# Mutating a nanobody against bacterial cytidine deaminase

The target is a bacterial cytidine deaminase: MTDFDKQALLDAASAARGSAYAPYSKFRVGAALLARDGRVFLGANVENAAYGSTICAERVALPAAVVAGARDFVALAVVGDGDGPVTPCGACRQVLFEFCPQLIVLAGGADGSSRRYLLGADLLPDGFGPIRLNEGQ

Starting nanobody, numbered sequentially along the chain: EVQLVESGGGVVQPGGSLRLSCAASGFTLSDNTNYWYRQAAGIERELIASISPDGSTYYVDSVKGRFTISRDNSENTMYLQMNSLRAEDTGLYYCATLRSLEGYHRLVWGQGTLVTVSS

This is the structural model for those sequences.
């Protein structure tokens, strides 16, 4: 048995789509963020009529985890409606990078497909975070 | 103590049927999403069916029409009815629950029950 079950995390993210508020795009995204202590924090996208105020599934899950005292993360699954893997947007990549440049990202689609990424190496290379801010100290 | 215990596995011929049970203690199944997974030798565990608190069900294509997930809330037990079994259905079957807690979830696993389909 692995330290975490990749398919189980993807399945949790997929189910979380049911909680989305997406009347404008009609495209639901669910997220499941796994902390090292085994806690799983769910999120789903919450759209807004002012489209720039939309909150992505990842940005629902991560702040909830931080407020609950979790700062050490292992993996994030993100699953959207439609075929093929859905990856985090740039803003979500940056928000996640702040806490875990080494985060495993499992991107999935409604068709059951998935792809594995490393946040810093694959999705936000040369990313800006606390280490770069504190370089030279 | 929070626990899931599977039972009902065994040896069956192709085309046969089995009913697996998953009994929960220490928490209420119907408050959470419940899952059946299977694991064939040498491969990772795969989801085969799930049931939501509202009773909505999901099945992967390979079992749809042959397997039925159900839950008896008075017995705090869920079931997997497996019909028209095939050799490729052989494996270790696990139940799991994504247990909702205050502000987060935890995944609870059973220990598994073995199903062997052999001709």
């Amino acid at each position: 048995m692995t330290d975490f079950d990749k398919q189980a995390l993807l399945d949790a993210a997929s189910a979380a789509r049911g909680s989305a508020y997406a009347p404008y795009s009609k495209f639901r995204v669910g997220a499941a963020l796994l902390a090292r202590d085994g806690r799983v924090f769910l999120g789903a996208n919450v759209e807004n009529a002012a489209y720039g105020s939309t909150i992505c599934a990842e940005r629902v899950a991560l702040p909830a985890a931080v407020v609950a005292g979790a700062r050490d993360f292992v993996a994030l699954a993100v699953v959207g409606d439609g075929d093929g893997p859905v990856t985090p947007c740039g803003a979500c990549r940056q928000v996640l990078f702040e806490f875990c440049p080494q985060l495993i990202v499992l991107a999935g689609g409604a068709d059951g497909s998935s792809r594995r990424y490393l946040l810093g190496a694959d999705l936000l290379p040369d990313g800006f975070g606390p280490i770069r801010l504190n370089e030279g100290q | 103590e929070v626990q899931l215990v599977e039972s009902g596995g065994g040896v069956v011929q192709p085309g046969g049927s089995l009913r697996l049970s998953c009994a929960a203690s220490g928490f209420t199944l119907s408050d959470n999403t419940n899952y059946w997974y299977r694991q064939a030798a040498g491969i990772e565990r795969e989801l085969i069916a799930s049931i939501s608190p509202d009773g909505s069900t999901y099945y992967v294509d390979s079992v749809k029409g042959r397997f039925t997930i159900s839950r008896d809330n008075s017995e705090n037990t869920m079931y997997l009815q497996m019909n028209s079994l095939r050799a490729e259905d052989t494996g270790l079957y696990y139940c799991a629950t994504l247990r909702s807690l205050e502000g987060y979830h935890r995944l609870v696993w059973g220990q598994g029950t073995l199903v062997t389909v052999s001709s």

Every structure and binding outcome described here is a computational prediction, not a measurement.

## Design 1

Per the model, glutamate in place of Tyr104 with isoleucine in place of Leu107 probably lowers affinity for the target sharply. In the starting nanobody, which remains the template, these CDR3 residues play unequal parts: Tyr104 lies against target Arg39 and Phe41, while Leu107 only grazes target Ala8. The variant cannot be placed reliably on the target. Losing the aromatic ring is a plausible cause, but the mutations are not tested separately.

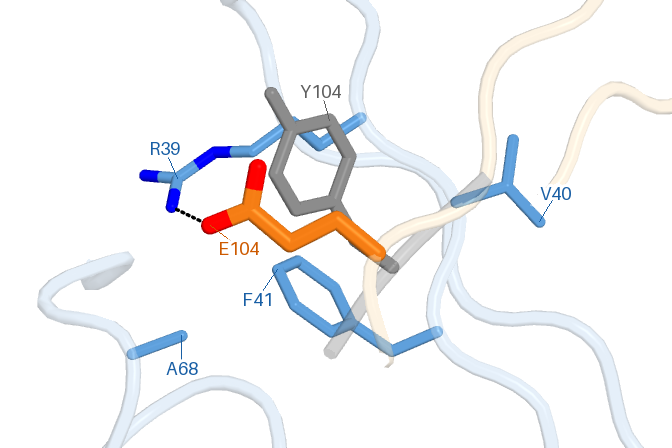
Glutamate (orange) in place of Tyr104 (gray), with target Arg39, Val40, Phe41 and Ala68 in blue. Dashes in these pictures mark polar contacts in a single prediction; some don't hold up in repeat predictions, and the text doesn't count them.

## Design 2

Carrying arginine in place of Tyr35 and threonine in place of Gly103, the modelled complex appears less stable than the template. Tyr35 in CDR1 normally rests on target Asp11, and Gly103 in CDR3 just brushes target Phe41. No dependable binding geometry emerges to show which mutation is at fault, and both are dropped.

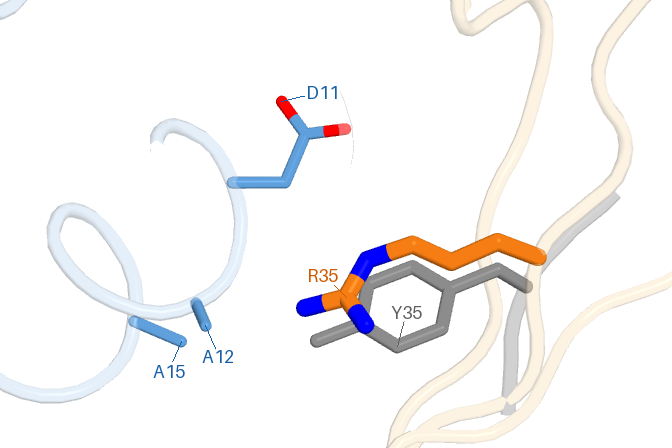
Arginine in place of Tyr35, with target Asp11, Ala12 and Ala15.

## Design 3

For the binder carrying phenylalanine in place of Leu107, predicted association with the target is favored over the template. Where leucine hardly reaches target Ala8, the ring settles against Ala8 and Leu9 on a target helix and Val40 on a target strand. The larger nonpolar side chain likely fills the space between them better. Binder Tyr37, Leu98 and Arg106 also gain packing against target Asp11, Val40 and Gly38, respectively. This design becomes the template.

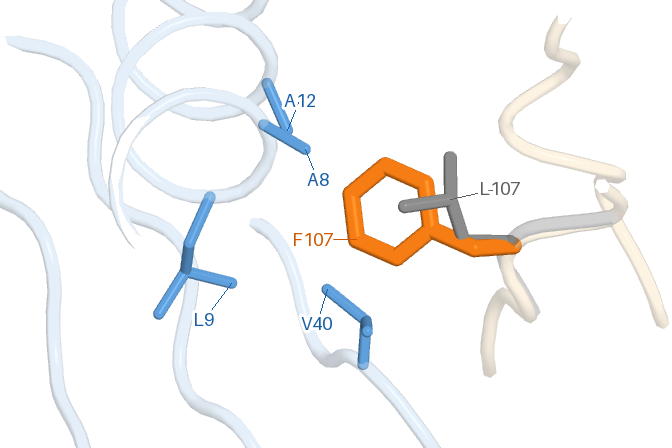
Phenylalanine in place of Leu107, with target Ala8, Leu9, Ala12 and Val40.

## Design 4

The variant with lysine in place of Arg99 looks, in the prediction, like a much worse binder than the template. Neither side chain at this CDR3 position keeps a contact with the target, and both are positively charged, so the interface does not explain the loss. Arg99 stays.

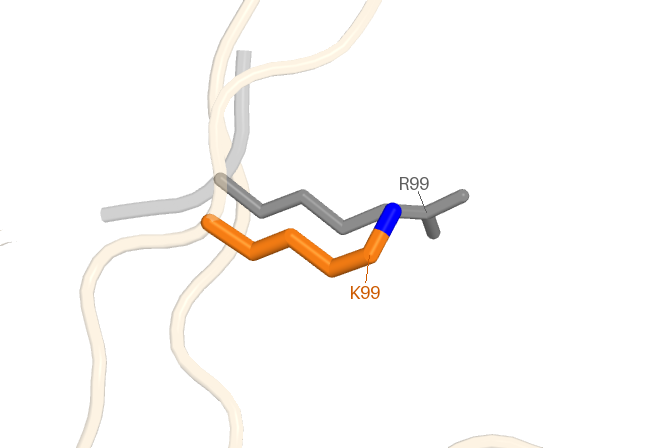
Lysine in place of Arg99, with no target residue near enough to draw.

## Design 5

Introduced into the template, histidine in place of Leu101 and leucine in place of Phe107 produce about no net change in predicted binding. Position 101 has no lasting target contact either way, and Leu107 trades the ring's packing for a glancing touch on target Thr2. The binder shifts: its Tyr37 leaves target Ala8 and Asp11, its Tyr35 packs against Ala8 and hydrogen-bonds to that residue's backbone, and its Leu47 meets target Gln7. The new contacts may offset the lost ones. The template keeps Leu101 and Phe107.

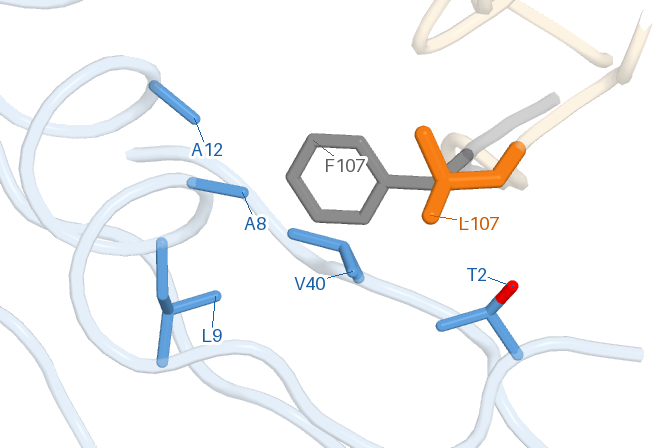
Leucine in place of Phe107, with target Thr2, Ala8, Leu9, Ala12 and Val40.

## Design 6

With tryptophan in place of Leu98, computed binding is far weaker. In the template, this CDR3 leucine nestles among target Ala12, Val40 and Leu42. The variant finds no convincing position on the target, suggesting that an indole is too bulky for this nonpolar patch. Leu98 is retained.

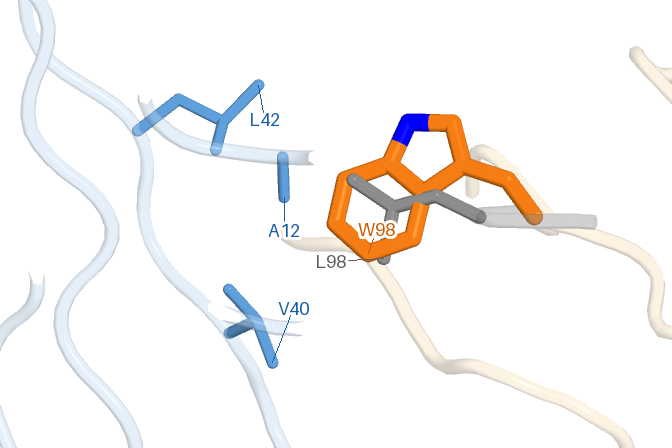
Tryptophan in place of Leu98, with target Ala12, Val40 and Leu42.

## Design 7

Per the model, valine in place of Tyr104 with isoleucine in place of His105 probably lowers affinity greatly. In the template, Tyr104 covers target Arg39 and Phe41, while His105 forms a main-chain hydrogen bond with target Val40 and leans on Val40 and Leu42. The variant's placement is uncertain. Branched aliphatic side chains may fit this strand less well than flat rings, though neither mutation can be blamed alone. Neither is kept.

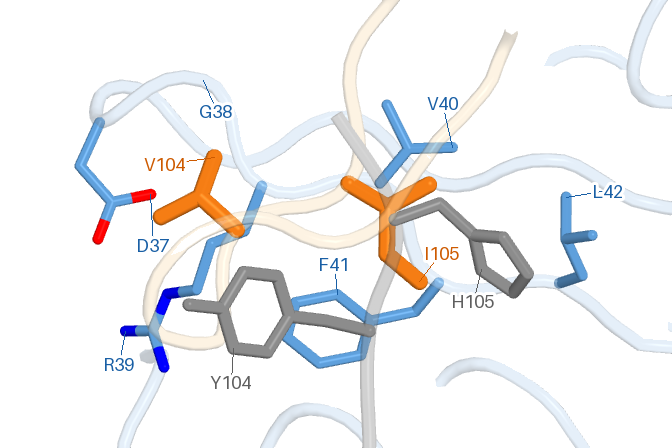
Valine in place of Tyr104 and isoleucine in place of His105, overlaid on the template's pose, with target Asp37 through Leu42.

## Design 8

Carrying histidine in place of Thr33 and aspartate in place of Asn34, the predicted complex appears more stable than the template. Neither original CDR1 residue holds a target contact, nor does Asp34, but His33 reaches target Ala15. Extending the interface along the helix may account for the gain, although Asp34 could contribute indirectly. Both mutations enter the template.

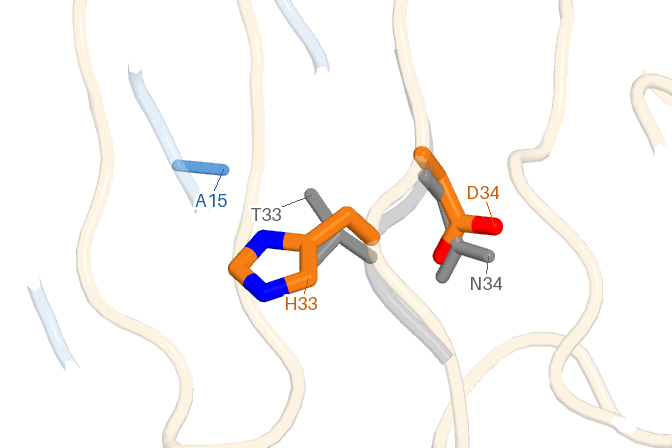
Histidine in place of Thr33 and aspartate in place of Asn34, with target Ala15.

## Design 9

For the binder carrying isoleucine in place of Leu98 and asparagine in place of Tyr104, modelled association is strongly disfavored relative to the template. Ile98 keeps target Leu42 but swaps Ala12 for Val40, while Asn104 loses target Phe41 and scarcely reaches Arg39. The binder moves, with its His33 sliding from target Ala15 to Leu42 and its Tyr37 leaving target Ala8. Either the missing ring or the altered branching could unsettle the fit, and the template stands.

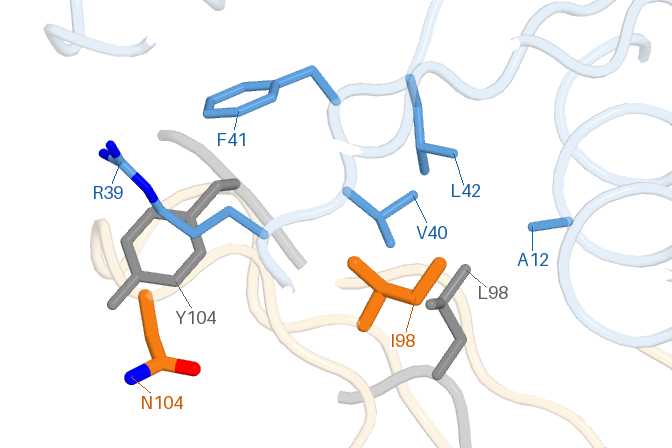
Isoleucine in place of Leu98 and asparagine in place of Tyr104, with target Ala12 and Arg39 through Leu42.

## Design 10

Introduced into the template, leucine in place of Arg106 and histidine in place of Phe107 produce a loss in predicted binding. Leu106 still lies against target Arg39 and removes a close pairing of positive charges, but gives up the hydrogen bond to the target's Asp37 backbone and the contact with Gly38. The more polar His107 retains target Ala8 but not Leu9 or Val40. These losses seem to outweigh any electrostatic relief, and the pair is discarded.

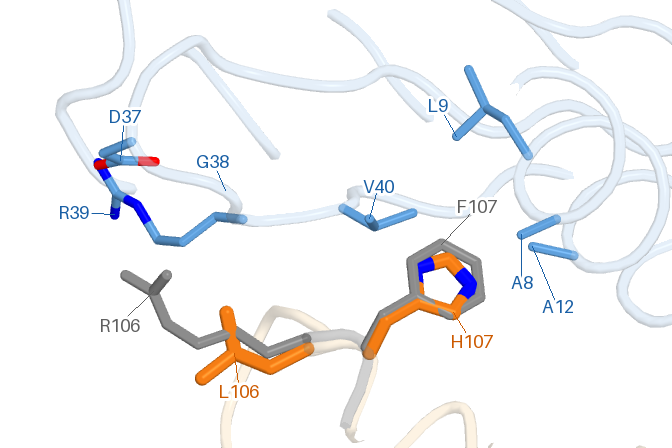
Leucine in place of Arg106 and histidine in place of Phe107, with target Ala8, Leu9, Ala12 and Asp37 through Val40.

## Design 11

With aspartate in place of Ser52 and lysine in place of Ser100, computed binding is stronger. Neither position, in CDR2 and CDR3 respectively, engages the target consistently before or after. Elsewhere, binder Phe107 exchanges target Leu9 for Ala12, and binder Leu98 loses target Leu42. These contacts offer no clear explanation, so the effect may be indirect, perhaps through loop shape. Both mutations join the template.

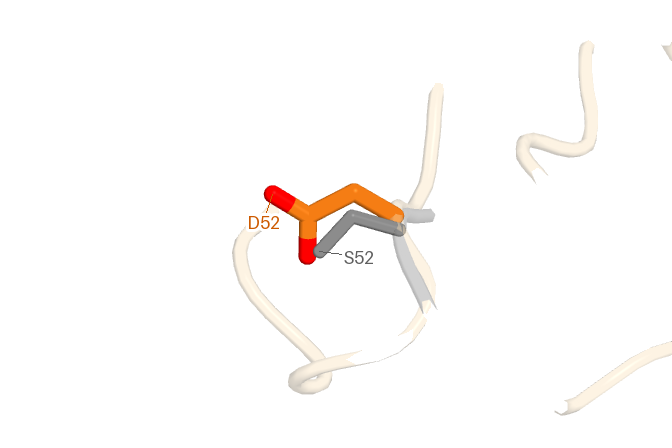
Aspartate in place of Ser52, with no target residue close enough to show.

## Design 12

The variant with tyrosine in place of His33 and lysine in place of Tyr58 looks, in the model, like a worse binder than the template. Tyr33 meets target Ala15 as histidine does, and position 58 in CDR2 has no stable target contact in either form. Binder Tyr35 loses target Asp11, binder Phe107 returns from target Ala12 to Leu9, and binder Leu98 regains target Leu42. The lost Asp11 contact may matter, but cannot be traced to one mutation. Both are set aside.

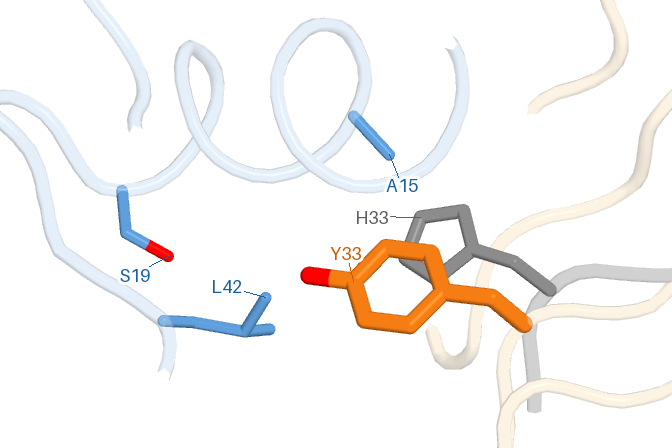
Tyrosine in place of His33, with target Ala15, Ser19 and Leu42.

## Design 13

Per the model, leucine in place of Tyr35 with alanine in place of Gly103 probably lowers affinity by a wide margin. Leu35 fails to maintain tyrosine's contact with target Asp11, while Ala103 skims target Phe41, as glycine does, and also Ala68. Leucine may be too short, or alanine may restrict a backbone that needs glycine's freedom. The template is unchanged.

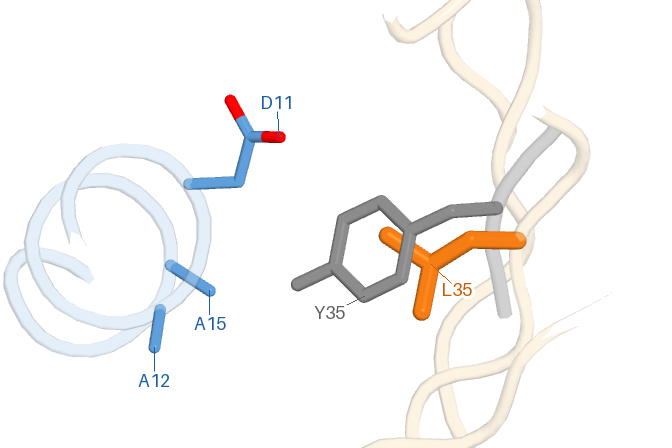
Leucine in place of Tyr35, with target Asp11, Ala12 and Ala15.

## Design 14

Carrying glutamate in place of His33, the computed complex appears less stable than the template. Glu33 still touches target Ala15, so that contact alone seems insufficient. As in design 12, binder Tyr35 loses target Asp11 and binder Phe107 moves from target Ala12 to Leu9. Histidine may seat the binder on the helix better than either replacement, and it stays.

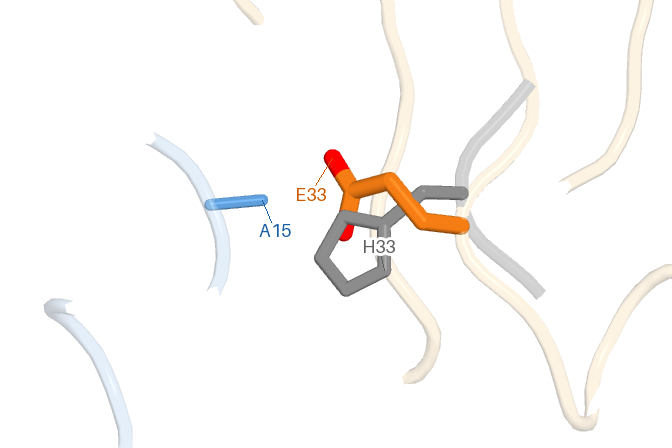
Glutamate in place of His33, with target Ala15.

## Design 15

For the binder carrying histidine in place of Tyr35, predicted association is heavily disfavored relative to the template. His35 has no lasting hold on the target, and binder His33 and Phe107 lose target Ala15 and Ala12, respectively. Added packing by binder Leu98 on target Val40 and Leu42, and by Phe107 on target Leu9, does not compensate. As with leucine, a smaller side chain seems unable to match tyrosine's fit against target Asp11. Tyr35 remains.

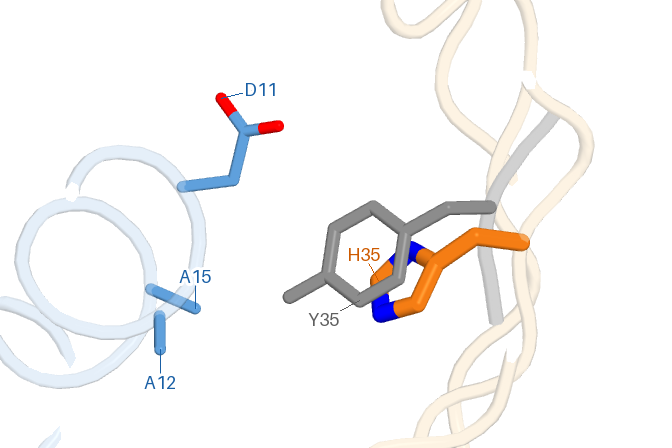
Histidine in place of Tyr35, with target Asp11, Ala12 and Ala15.

## Design 16

The variant with phenylalanine in place of Tyr104 looks, as modelled, like neither a better nor a worse binder than the template. Both rings lie against target Arg39 and Phe41, which suggests that the aromatic surface does the work and the hydroxyl adds little. The template keeps tyrosine.

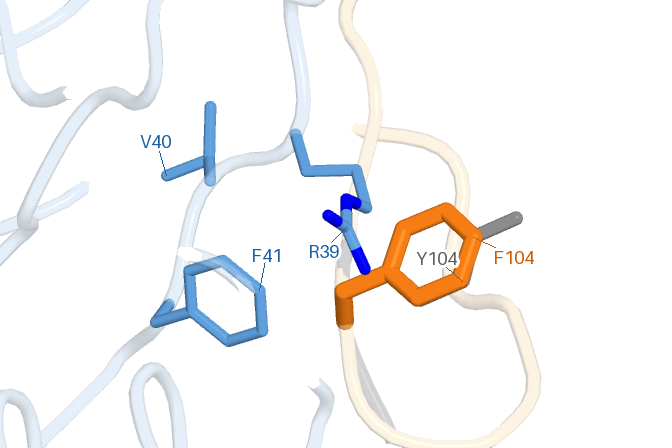
Phenylalanine in place of Tyr104, with target Arg39, Val40 and Phe41.

## Design 17

Introduced into the template, methionine in place of Leu98 and aspartate in place of Tyr104 produce a large loss in predicted binding. Met98 contacts target Val40 instead of Ala12, and binder Tyr35 and Phe107 lose target Asp11 and Ala12, respectively. Asp104 still meets target Arg39 and Phe41, but no salt bridge appears. A small carboxylate is probably a poor substitute for a ring, though methionine may share the blame. Neither mutation is carried forward.

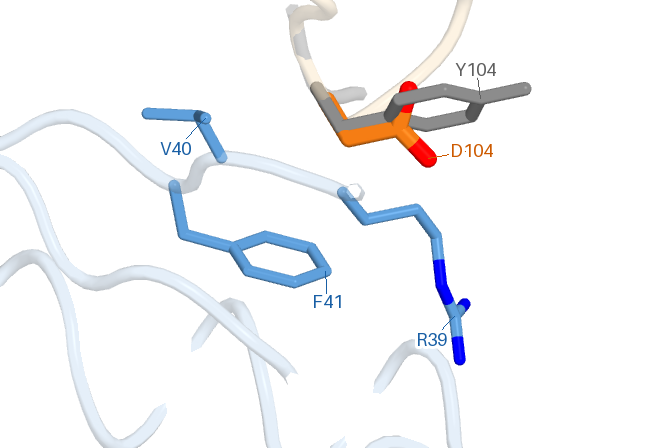
Aspartate in place of Tyr104, with target Arg39, Val40 and Phe41.

## Design 18

With phenylalanine in place of Leu98 and arginine in place of Tyr104, binding is expected to be much weaker. In the template, Leu98 rests on target Ala12 and Tyr104 on target Arg39 and Phe41, but the variant has no trustworthy docked arrangement. Phe98 may crowd its site, as proposed for tryptophan, and Arg104 may repel target Arg39. Both are rejected.

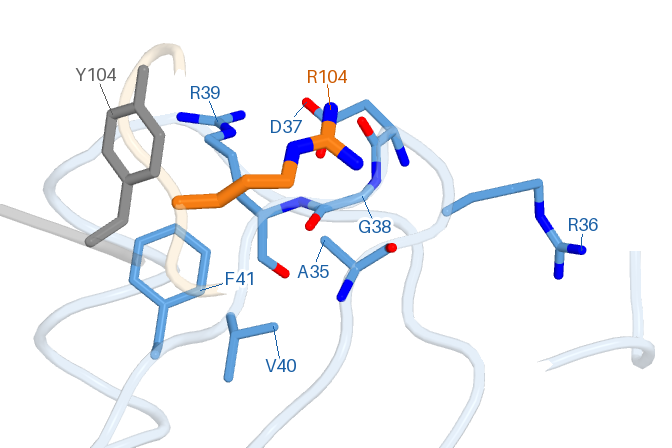
Arginine in place of Tyr104, overlaid on the template's pose, with target Ala35 through Phe41.

## The final design and what the target favors

Design 11 is the best overall and is predicted to bind far better than the starting nanobody. It carries histidine in place of Thr33, aspartate in place of both Asn34 and Ser52, lysine in place of Ser100 and phenylalanine in place of Leu107, and its interface is modelled with confidence.

Final sequence: EVQLVESGGGVVQPGGSLRLSCAASGFTLSDNHDYWYRQAAGIERELIASIDPDGSTYYVDSVKGRFTISRDNSENTMYLQMNSLRAEDTGLYYCATLRKLEGYHRFVWGQGTLVTVSS

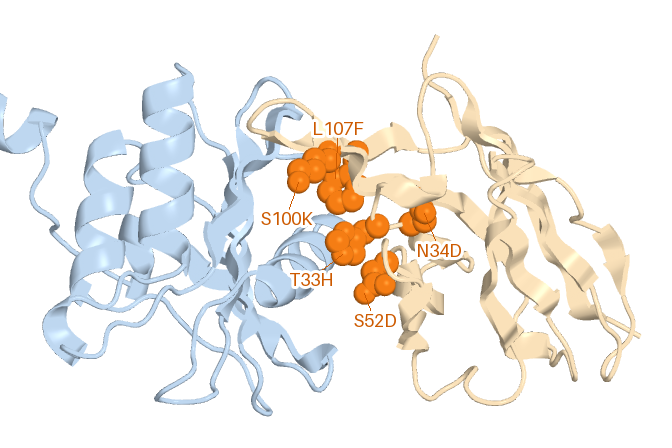
The whole final complex, with the target pale blue, the binder pale orange and side chains that differ from the start as orange spheres.

The predictions favor a binder that spans the target's helix and the neighboring strand. On the helix, they prefer tyrosine at binder position 35 against target Asp11, and histidine at 33 against target Ala15. Framework residues, never varied here, add support: Tyr37 hydrogen-bonds to target Asp11, Leu47 packs against that same aspartate, Arg45 forms a salt bridge with target Asp5, and Trp109 covers target Asp5 and Ala8.

In CDR3, the predictions favor leucine at 98 against target Ala12, phenylalanine at 107 bridging target Ala8, Ala12 and Val40, and tyrosine or phenylalanine at 104 over target Arg39 and Phe41. Binder His105 and Arg106 hydrogen-bond to the target backbone at Val40 and Asp37, respectively, and seem worth keeping, although each is tested only in a pair. Binder Arg99 and the combination of Asp52 and Lys100 are also favored despite lacking steady target contacts.

The predictions argue against shortening Tyr35 or exchanging Arg99 for lysine. Less certainly, since the evidence comes from paired mutations, they also disfavor bulkier or differently shaped side chains at 98, nonaromatic ones at 104 and replacements for Gly103.